# Tuning a nanobody against a Prevotella pyrophosphokinase

The target is 2-amino-4-hydroxy-6-hydroxymethyldihydropteridine pyrophosphokinase from Prevotella.

Target sequence: MVMHQVILSLGANYQAEKNLPEAQKSLGQILFSPHYTDAIWTEPIASKRTDLYLNQLVKAQTELDFEALIKAIKEIEIWHGRTPEEREQGIVRIDIDVLEFDGVHHHQRDWERPYVKDLLPQL

Starting nanobody, numbered sequentially rather than by an antibody scheme: QVQLVESGGGLVQAGGSLRLSCAASGFTSNGGITWWYRQAPGKEREWVAAISGLLGIKWYADSVKGRFTISRDNAKNTVYLQMNSLKPEDTAVYYCNVLWFDDDGEETDYWGQGTQVTVSA

Modelled complex:
């Protein structure tokens, strides 16, 4: 089985101290040997909300190819913002992005963000 | 035409097992996320397990972890909930729900009618 090396970013701006650990549990179903950084609070960029973001990175392995990983992440994001109780409230709780897959950068704009630069040394 | 039908409920002694089925017709349930919910008399509906449609990612409520297993058979367009080590507090009507996504990301909720599970002491 081929294992891919990945770096993901996680972000949450609603009940973040609850939602970030819940997203980690979901990711545990598709990530092997995850190494999570500390989570740090950051200010939103160009957002209608004034809430701070809680941000974190994870370095891990996955058996999923890139396309399948993107789909799995979409399902996880929807799950965390889409429980029936929370769907009725319109709440969106977690953003997950692929920053690196097998050494190839994705979301290159995000690599320049201060929190990414601050957290990368922990991986 | 579009239906979710739960089956497999019944009366069982504490410590026993049941397997619930949620069969979809009129749409392909792997285009979304399937949840199992339960509602006991006089209580609010609560989720117990979920499975994603494409990749089979699974989630469980803490109260059922290690006892319940969710699975999917795409050939039969059916999601199962294997319930082991049943306790009287598992007594409820169990419902399945599919949150379906089309190619544009538009969502549709499908609900079944429910199947009764009764666990006697």

All structures and mutation effects here are inferred by computation, not measured.

## 1. Position 54

What happens when the binder changes from L to S at position 54?

Result: The predicted effect is positive, and this mutant becomes the baseline, the design that further mutations build on. S54 gives up leucine's packing on target K71, keeps the backbone hydrogen bond to target E75 and adds a side-chain bond to it. An uncharged polar group may suit this acidic neighbor better. Elsewhere, binder A50 loses target W79, and binder K65 no longer sits near the like-charged target K25.

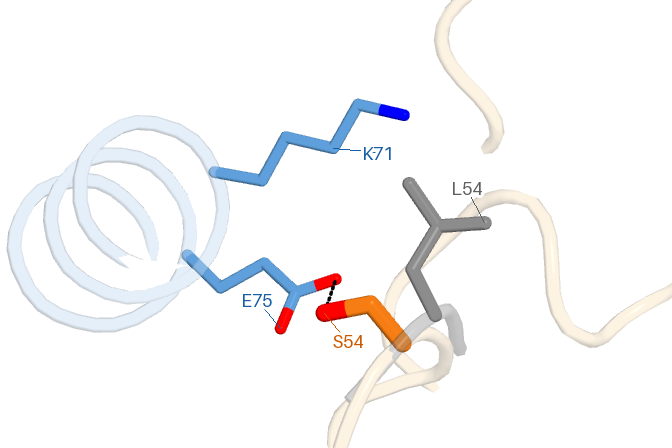
L to S at position 54, with the old side chain gray, the new one orange and target K71 and E75 blue. The close-ups each come from a single predicted structure, whose polar contacts are dashed; the text follows the consensus of the predictions, so the two can differ.

## 2. Position 57

How does I to L at position 57 fare?

Result: Its predicted effect is positive, so L57 is carried forward. Like isoleucine, leucine rests against target Q29, A72 and I76, but it loses target I30. The mutation only moves a branch along the side chain, and the contacts do not explain the gain.

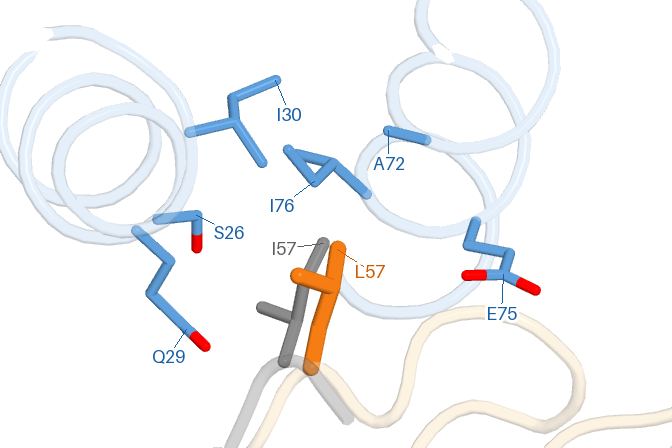
I to L at position 57, among target Q29, I30, A72 and I76.

## 3. Positions 52, 53 and 109

What follows from S to L at position 52, G to R at 53 and D to E at 109?

Result: The predicted effect is strongly negative, and the baseline stays. L52 cannot make serine's hydrogen bond to target E75, a plausible cost. R53 only grazes that glutamate, and E109 keeps the salt bridge to target R87. Binder L57 also loses target A72 and I76, and binder K58 its backbone bond to target Q29, suggesting that the CDR2 loop shifts.

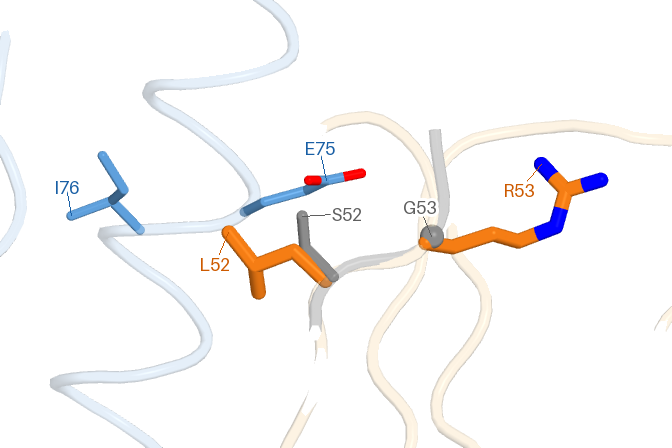
S to L at position 52 and G to R at 53, near target E75 and I76.

## 4. Positions 55, 57 and 101

What do L to I at position 55, L to G at 57 and F to S at 101 do together?

Result: With a strongly negative predicted effect, this mutant is dropped. In the baseline, L55 touches target A72, L57 covers target Q29, A72 and I76, and F101 meets target I78. The mutant cannot be placed reliably on the target, perhaps because glycine and serine remove so much hydrophobic surface.

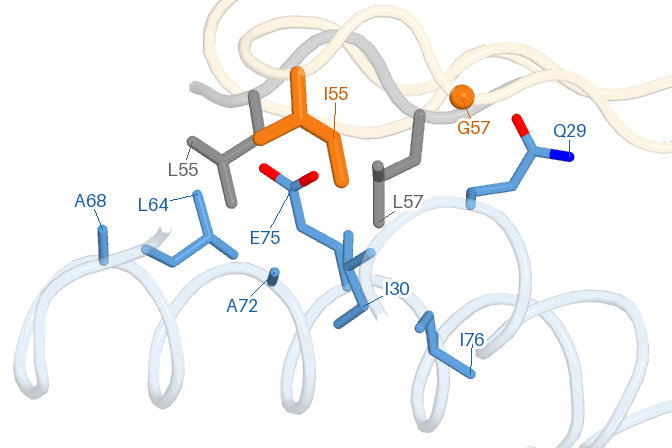
L to I at position 55 and L to G at 57, near target Q29, A72 and I76.

## 5. Position 53

What is the effect of G to L at position 53?

Result: The predicted effect is positive, and L53 joins the baseline. Both residues merely brush target E75, so the benefit may be indirect, through loop shape. Binder G32 gains a backbone hydrogen bond to target E75, binder L57 reaches target I30, and binder L99 meets target I78. Binder L55 and L57 both leave target A72.

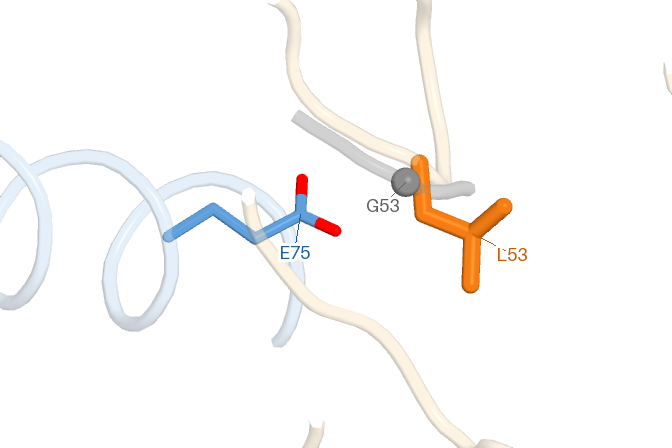
G to L at position 53, beside target E75.

## 6. Positions 31, 53 and 57

How does the binder respond to G to Q at position 31, L to V at 53 and L to R at 57?

Result: The baseline holds, as the predicted effect is strongly negative. Q31 gains a hydrogen bond to target K71, and V53 stays at the fringe. Where leucine lay against target Q29, I30 and I76, R57 only skims target S26 and Q29. Binder K58 also loses its backbone bond to target Q29. A charge probably fits this largely hydrophobic patch poorly, though it is not tested alone.

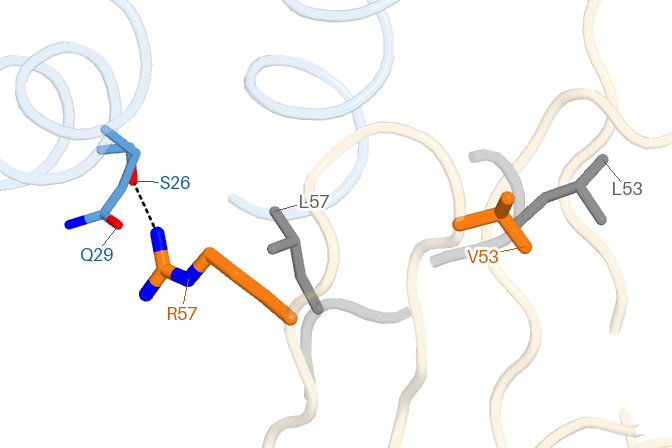
L to R at position 57 and L to V at 53, with target S26 and Q29 and the old binder laid onto the new pose.

## 7. Positions 33, 99 and 100

What comes of I to V at position 33, L to R at 99 and W to Y at 100?

Result: Together they have a positive predicted effect, and all are kept. V33 retains contact with target E75, I78 and W79. R99 leans on target I78 as leucine did, and Y100 just reaches it, whereas tryptophan had no lasting contact. Binder L55 regains target A72, while binder F101 loses target E75. These small shifts do not explain the gain or single out a mutation.

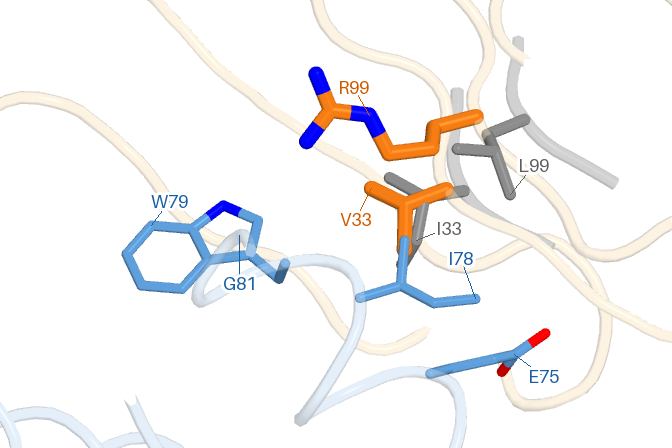
I to V at position 33 and L to R at 99, near target E75, I78 and W79.

## 8. Positions 55, 57 and 107

What happens with L to A at position 55, L to M at 57 and E to D at 107?

Result: The predicted effect is positive, making this mutant the baseline. M57 keeps target Q29, I30 and I76 and adds A72, so flexible methionine may fill this patch better. A55 loses target L64 and K71 but retains A72 and the backbone bond to E75. Binder F101 gains target K71 and E75. D107 lacks the former salt bridge to target R87, and binder S54 loses its side-chain bond to target E75, so neither bond appears essential. Credit belongs to the combination.

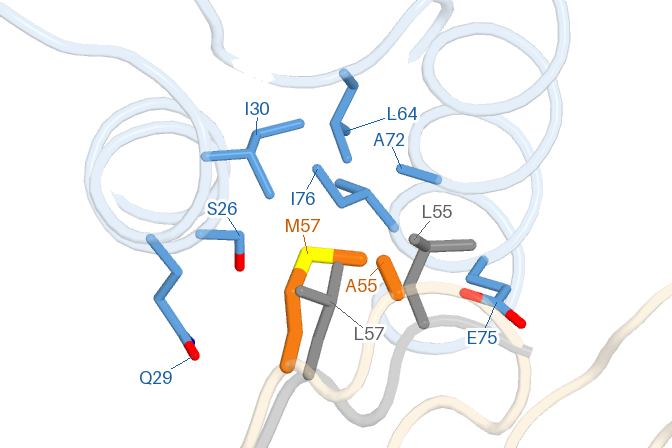
L to M at position 57 and L to A at 55, among target Q29, I30, L64, A72 and I76.

## 9. Position 103

What does D to H at position 103 do?

Result: The predicted effect is neutral, so D103 stays. Neither side chain makes a persistent contact with the target, which probably explains why removing the negative charge matters little.

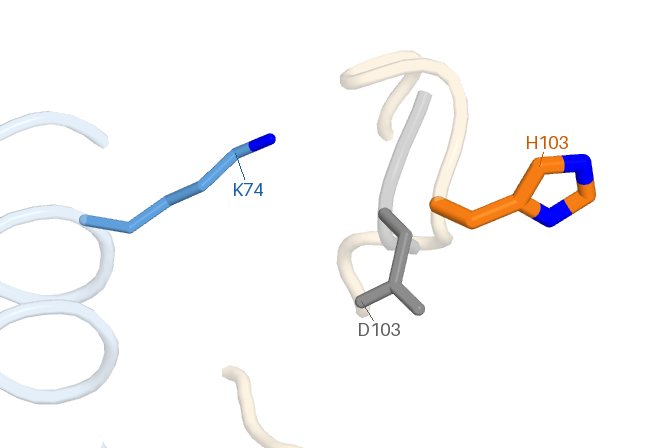
D to H at position 103, with target K74.

## 10. Position 101

How does F to Y at position 101 compare with the baseline?

Result: This mutation is neutral in its predicted effect and is not kept. Tyrosine still lies against target K71, K74 and I78 but loses E75. Its added hydroxyl forms no hydrogen bond with the target.

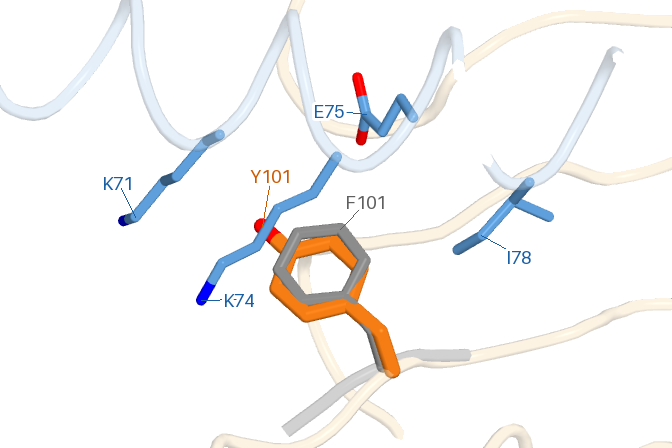
F to Y at position 101, beside target K71, K74, E75 and I78.

## 11. Positions 32, 33 and 105

What follows from G to R at position 32, V to Y at 33 and G to R at 105?

Result: A strongly negative predicted effect leaves the baseline in place. There, G32 bonds to target E75 through the backbone, V33 fits against target E75 and I78, and G105 hardly reaches target R87. The mutant yields no trustworthy complex. Bulky side chains at 32 and 33 may crowd the target helix.

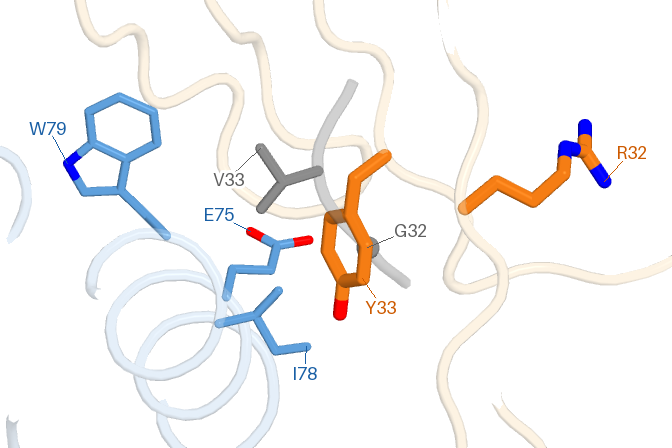
V to Y at position 33 and G to R at 32, near target E75, I78 and W79.

## 12. Positions 32, 59 and 105

How do G to N at position 32, W to Y at 59 and G to A at 105 fare?

Result: Their predicted effect is strongly negative, and none is kept. N32 preserves the backbone bond to target E75, and A105 makes no stable contact. Y59 still touches target S26 and W79 but lacks tryptophan's hydrogen bond to S26. That loss could matter, as could replacing the flexible glycines.

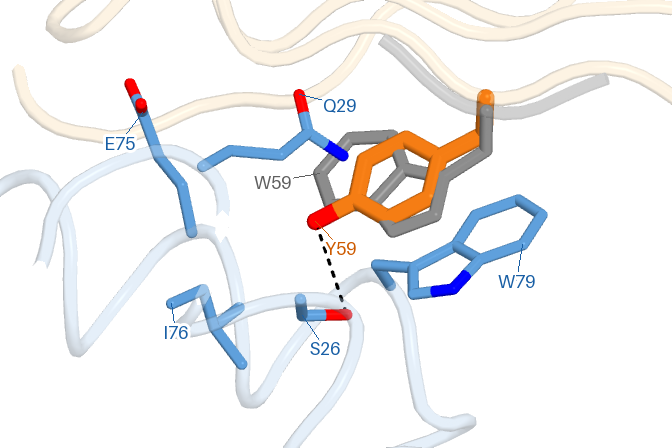
W to Y at position 59, near target S26, Q29 and W79.

## 13. Positions 52, 54 and 99

What is the effect of S to Y at position 52, S to D at 54 and R to N at 99?

Result: The mutant is set aside with a strongly negative predicted effect. In the baseline, both serines engage target E75 and R99 rests on target I78. The mutant's placement is too uncertain to assign contacts. Tyrosine may be too large, and aspartate may repel target E75.

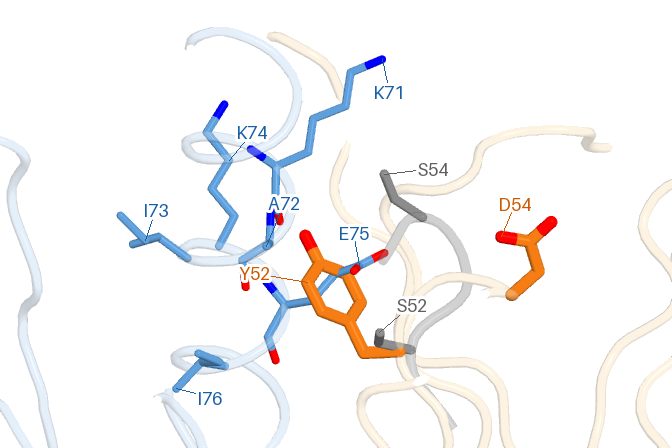
S to Y at position 52 and S to D at 54, laid onto the baseline's pose near target K71 and E75.

## 14. Position 99

What happens with R to Y at position 99?

Result: The predicted effect is neutral, and R99 remains. Tyrosine sits against target I78 as arginine does, although binder W35 loses its contact there. Packing seems to matter more than charge at this position.

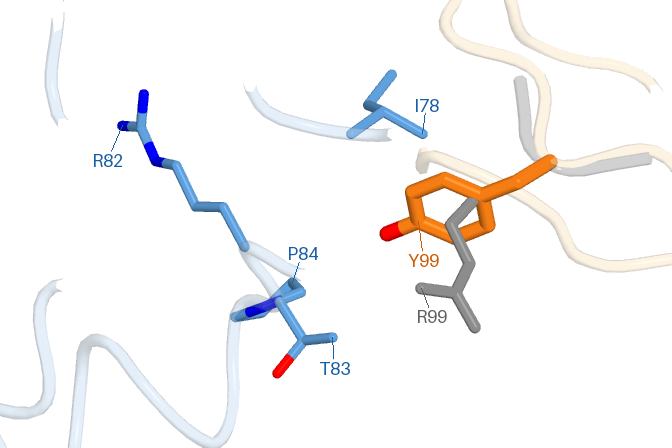
R to Y at position 99, near target I78, R82 and P84.

## 15. Position 101

What does F to V at position 101 do?

Result: The baseline keeps F101, since the predicted effect is neutral. Valine holds target K74 and I78 while giving up K71 and E75. An aromatic ring therefore appears optional here.

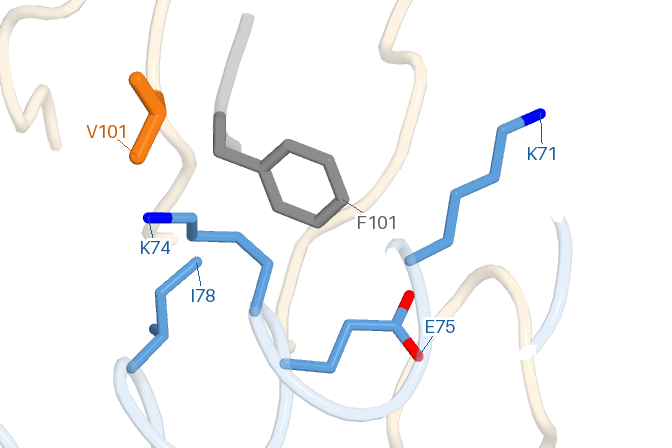
F to V at position 101, beside target K71, K74, E75 and I78.

## 16. Position 54

How does the binder respond to S to H at position 54?

Result: A neutral predicted effect leaves S54 in place. Histidine keeps the packing on target K71 and the backbone bond to E75, and also reaches target A68. There seems to be room for a larger polar residue, without a clear reward.

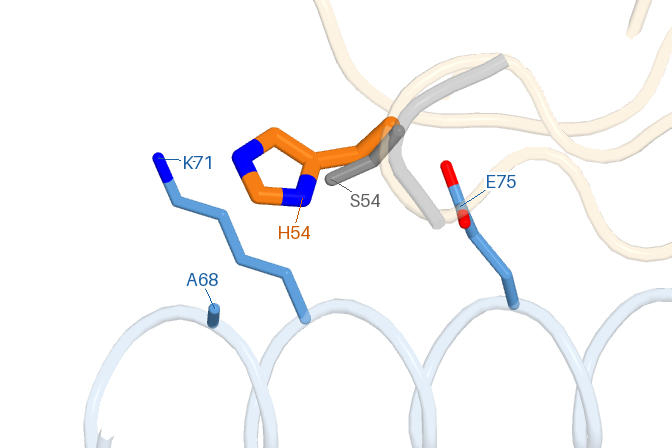
S to H at position 54, near target A68, K71 and E75.

## 17. Positions 30, 55 and 99

What comes of N to D at position 30, A to M at 55 and R to W at 99?

Result: The predicted effect is negative, so the baseline stands. D30 gains a salt bridge to target K71, M55 adds packing on target L64, and W99 reaches target R87. However, position 55 loses its backbone bond to target E75. That loss may outweigh the added contacts, though no mutation is isolated.

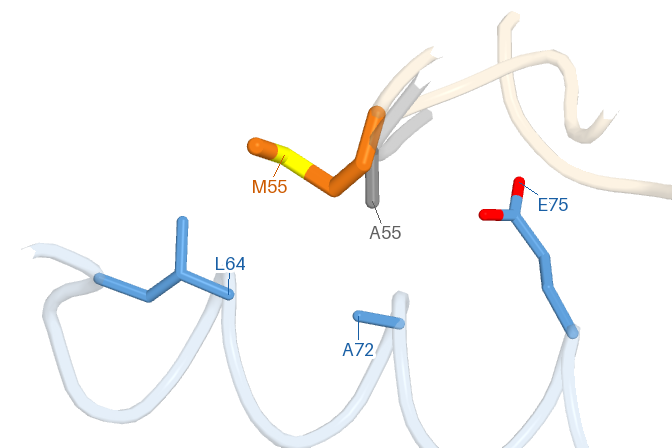
A to M at position 55, near target L64, A72 and E75.

## 18. Positions 32, 33 and 57

What do G to K at position 32, V to I at 33 and M to Y at 57 do together?

Result: Their predicted effect is strongly negative, and they are discarded. No dependable binding arrangement emerges. Isoleucine at 33 is tolerated in earlier designs, so suspicion falls on lysine beside target E75, or on a rigid ring where methionine fits among target Q29, I30, A72 and I76.

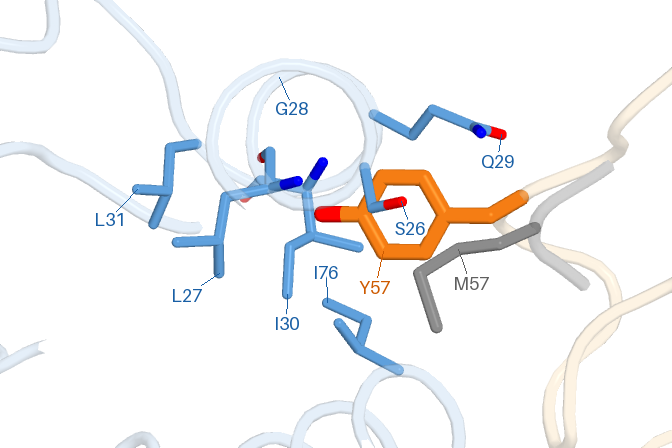
M to Y at position 57, laid onto the baseline's pose near target Q29, I30 and I76.

## What this target wants from a binder

The best design is mutant 8, predicted to be far better than the start. It carries V33, L53, S54, A55, M57, R99, Y100 and D107.

Final sequence: QVQLVESGGGLVQAGGSLRLSCAASGFTSNGGVTWWYRQAPGKEREWVAAISLSAGMKWYADSVKGRFTISRDNAKNTVYLQMNSLKPEDTAVYYCNVRYFDDDGEDTDYWGQGTQVTVSA

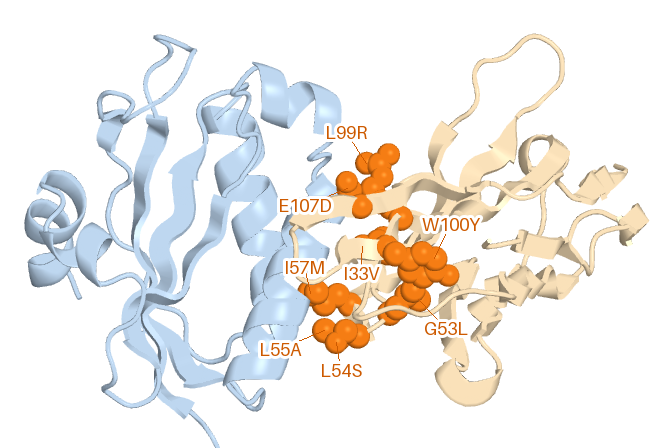
The final complex, with the target pale blue, the binder pale orange and side chains that differ from the start as orange spheres.

The predictions favor surrounding target E75 with hydrogen bonds, from the side chain of binder S52 and through the backbone at binder positions 32, 53, 54 and 55. They support keeping G32 and S52, with leucine at 53, an uncharged polar residue at 54 and alanine sufficient at 55.

They also favor hydrophobic cover along the target helices. Methionine or leucine at binder position 57 suits the patch around target Q29, I30, A72 and I76. Binder V33, W35, W47, A50 and W59 together cover target I78 and W79, while binder W59 and the K58 backbone bond to target S26 and Q29, respectively. Binder positions 99 and 101 are more forgiving: R or Y at 99, and F, Y or V at 101, all maintain contact with target I78.

The predictions disfavor mutants with bulky residues at binder positions 32 or 52, tyrosine at 33 or 59, aspartate at 54, or glycine, arginine or tyrosine at 57. Each warning comes from combined mutations and remains tentative. Added salt bridges at the rim do not rescue mutants that lose central hydrogen bonds, so the predictions favor preserving that center first.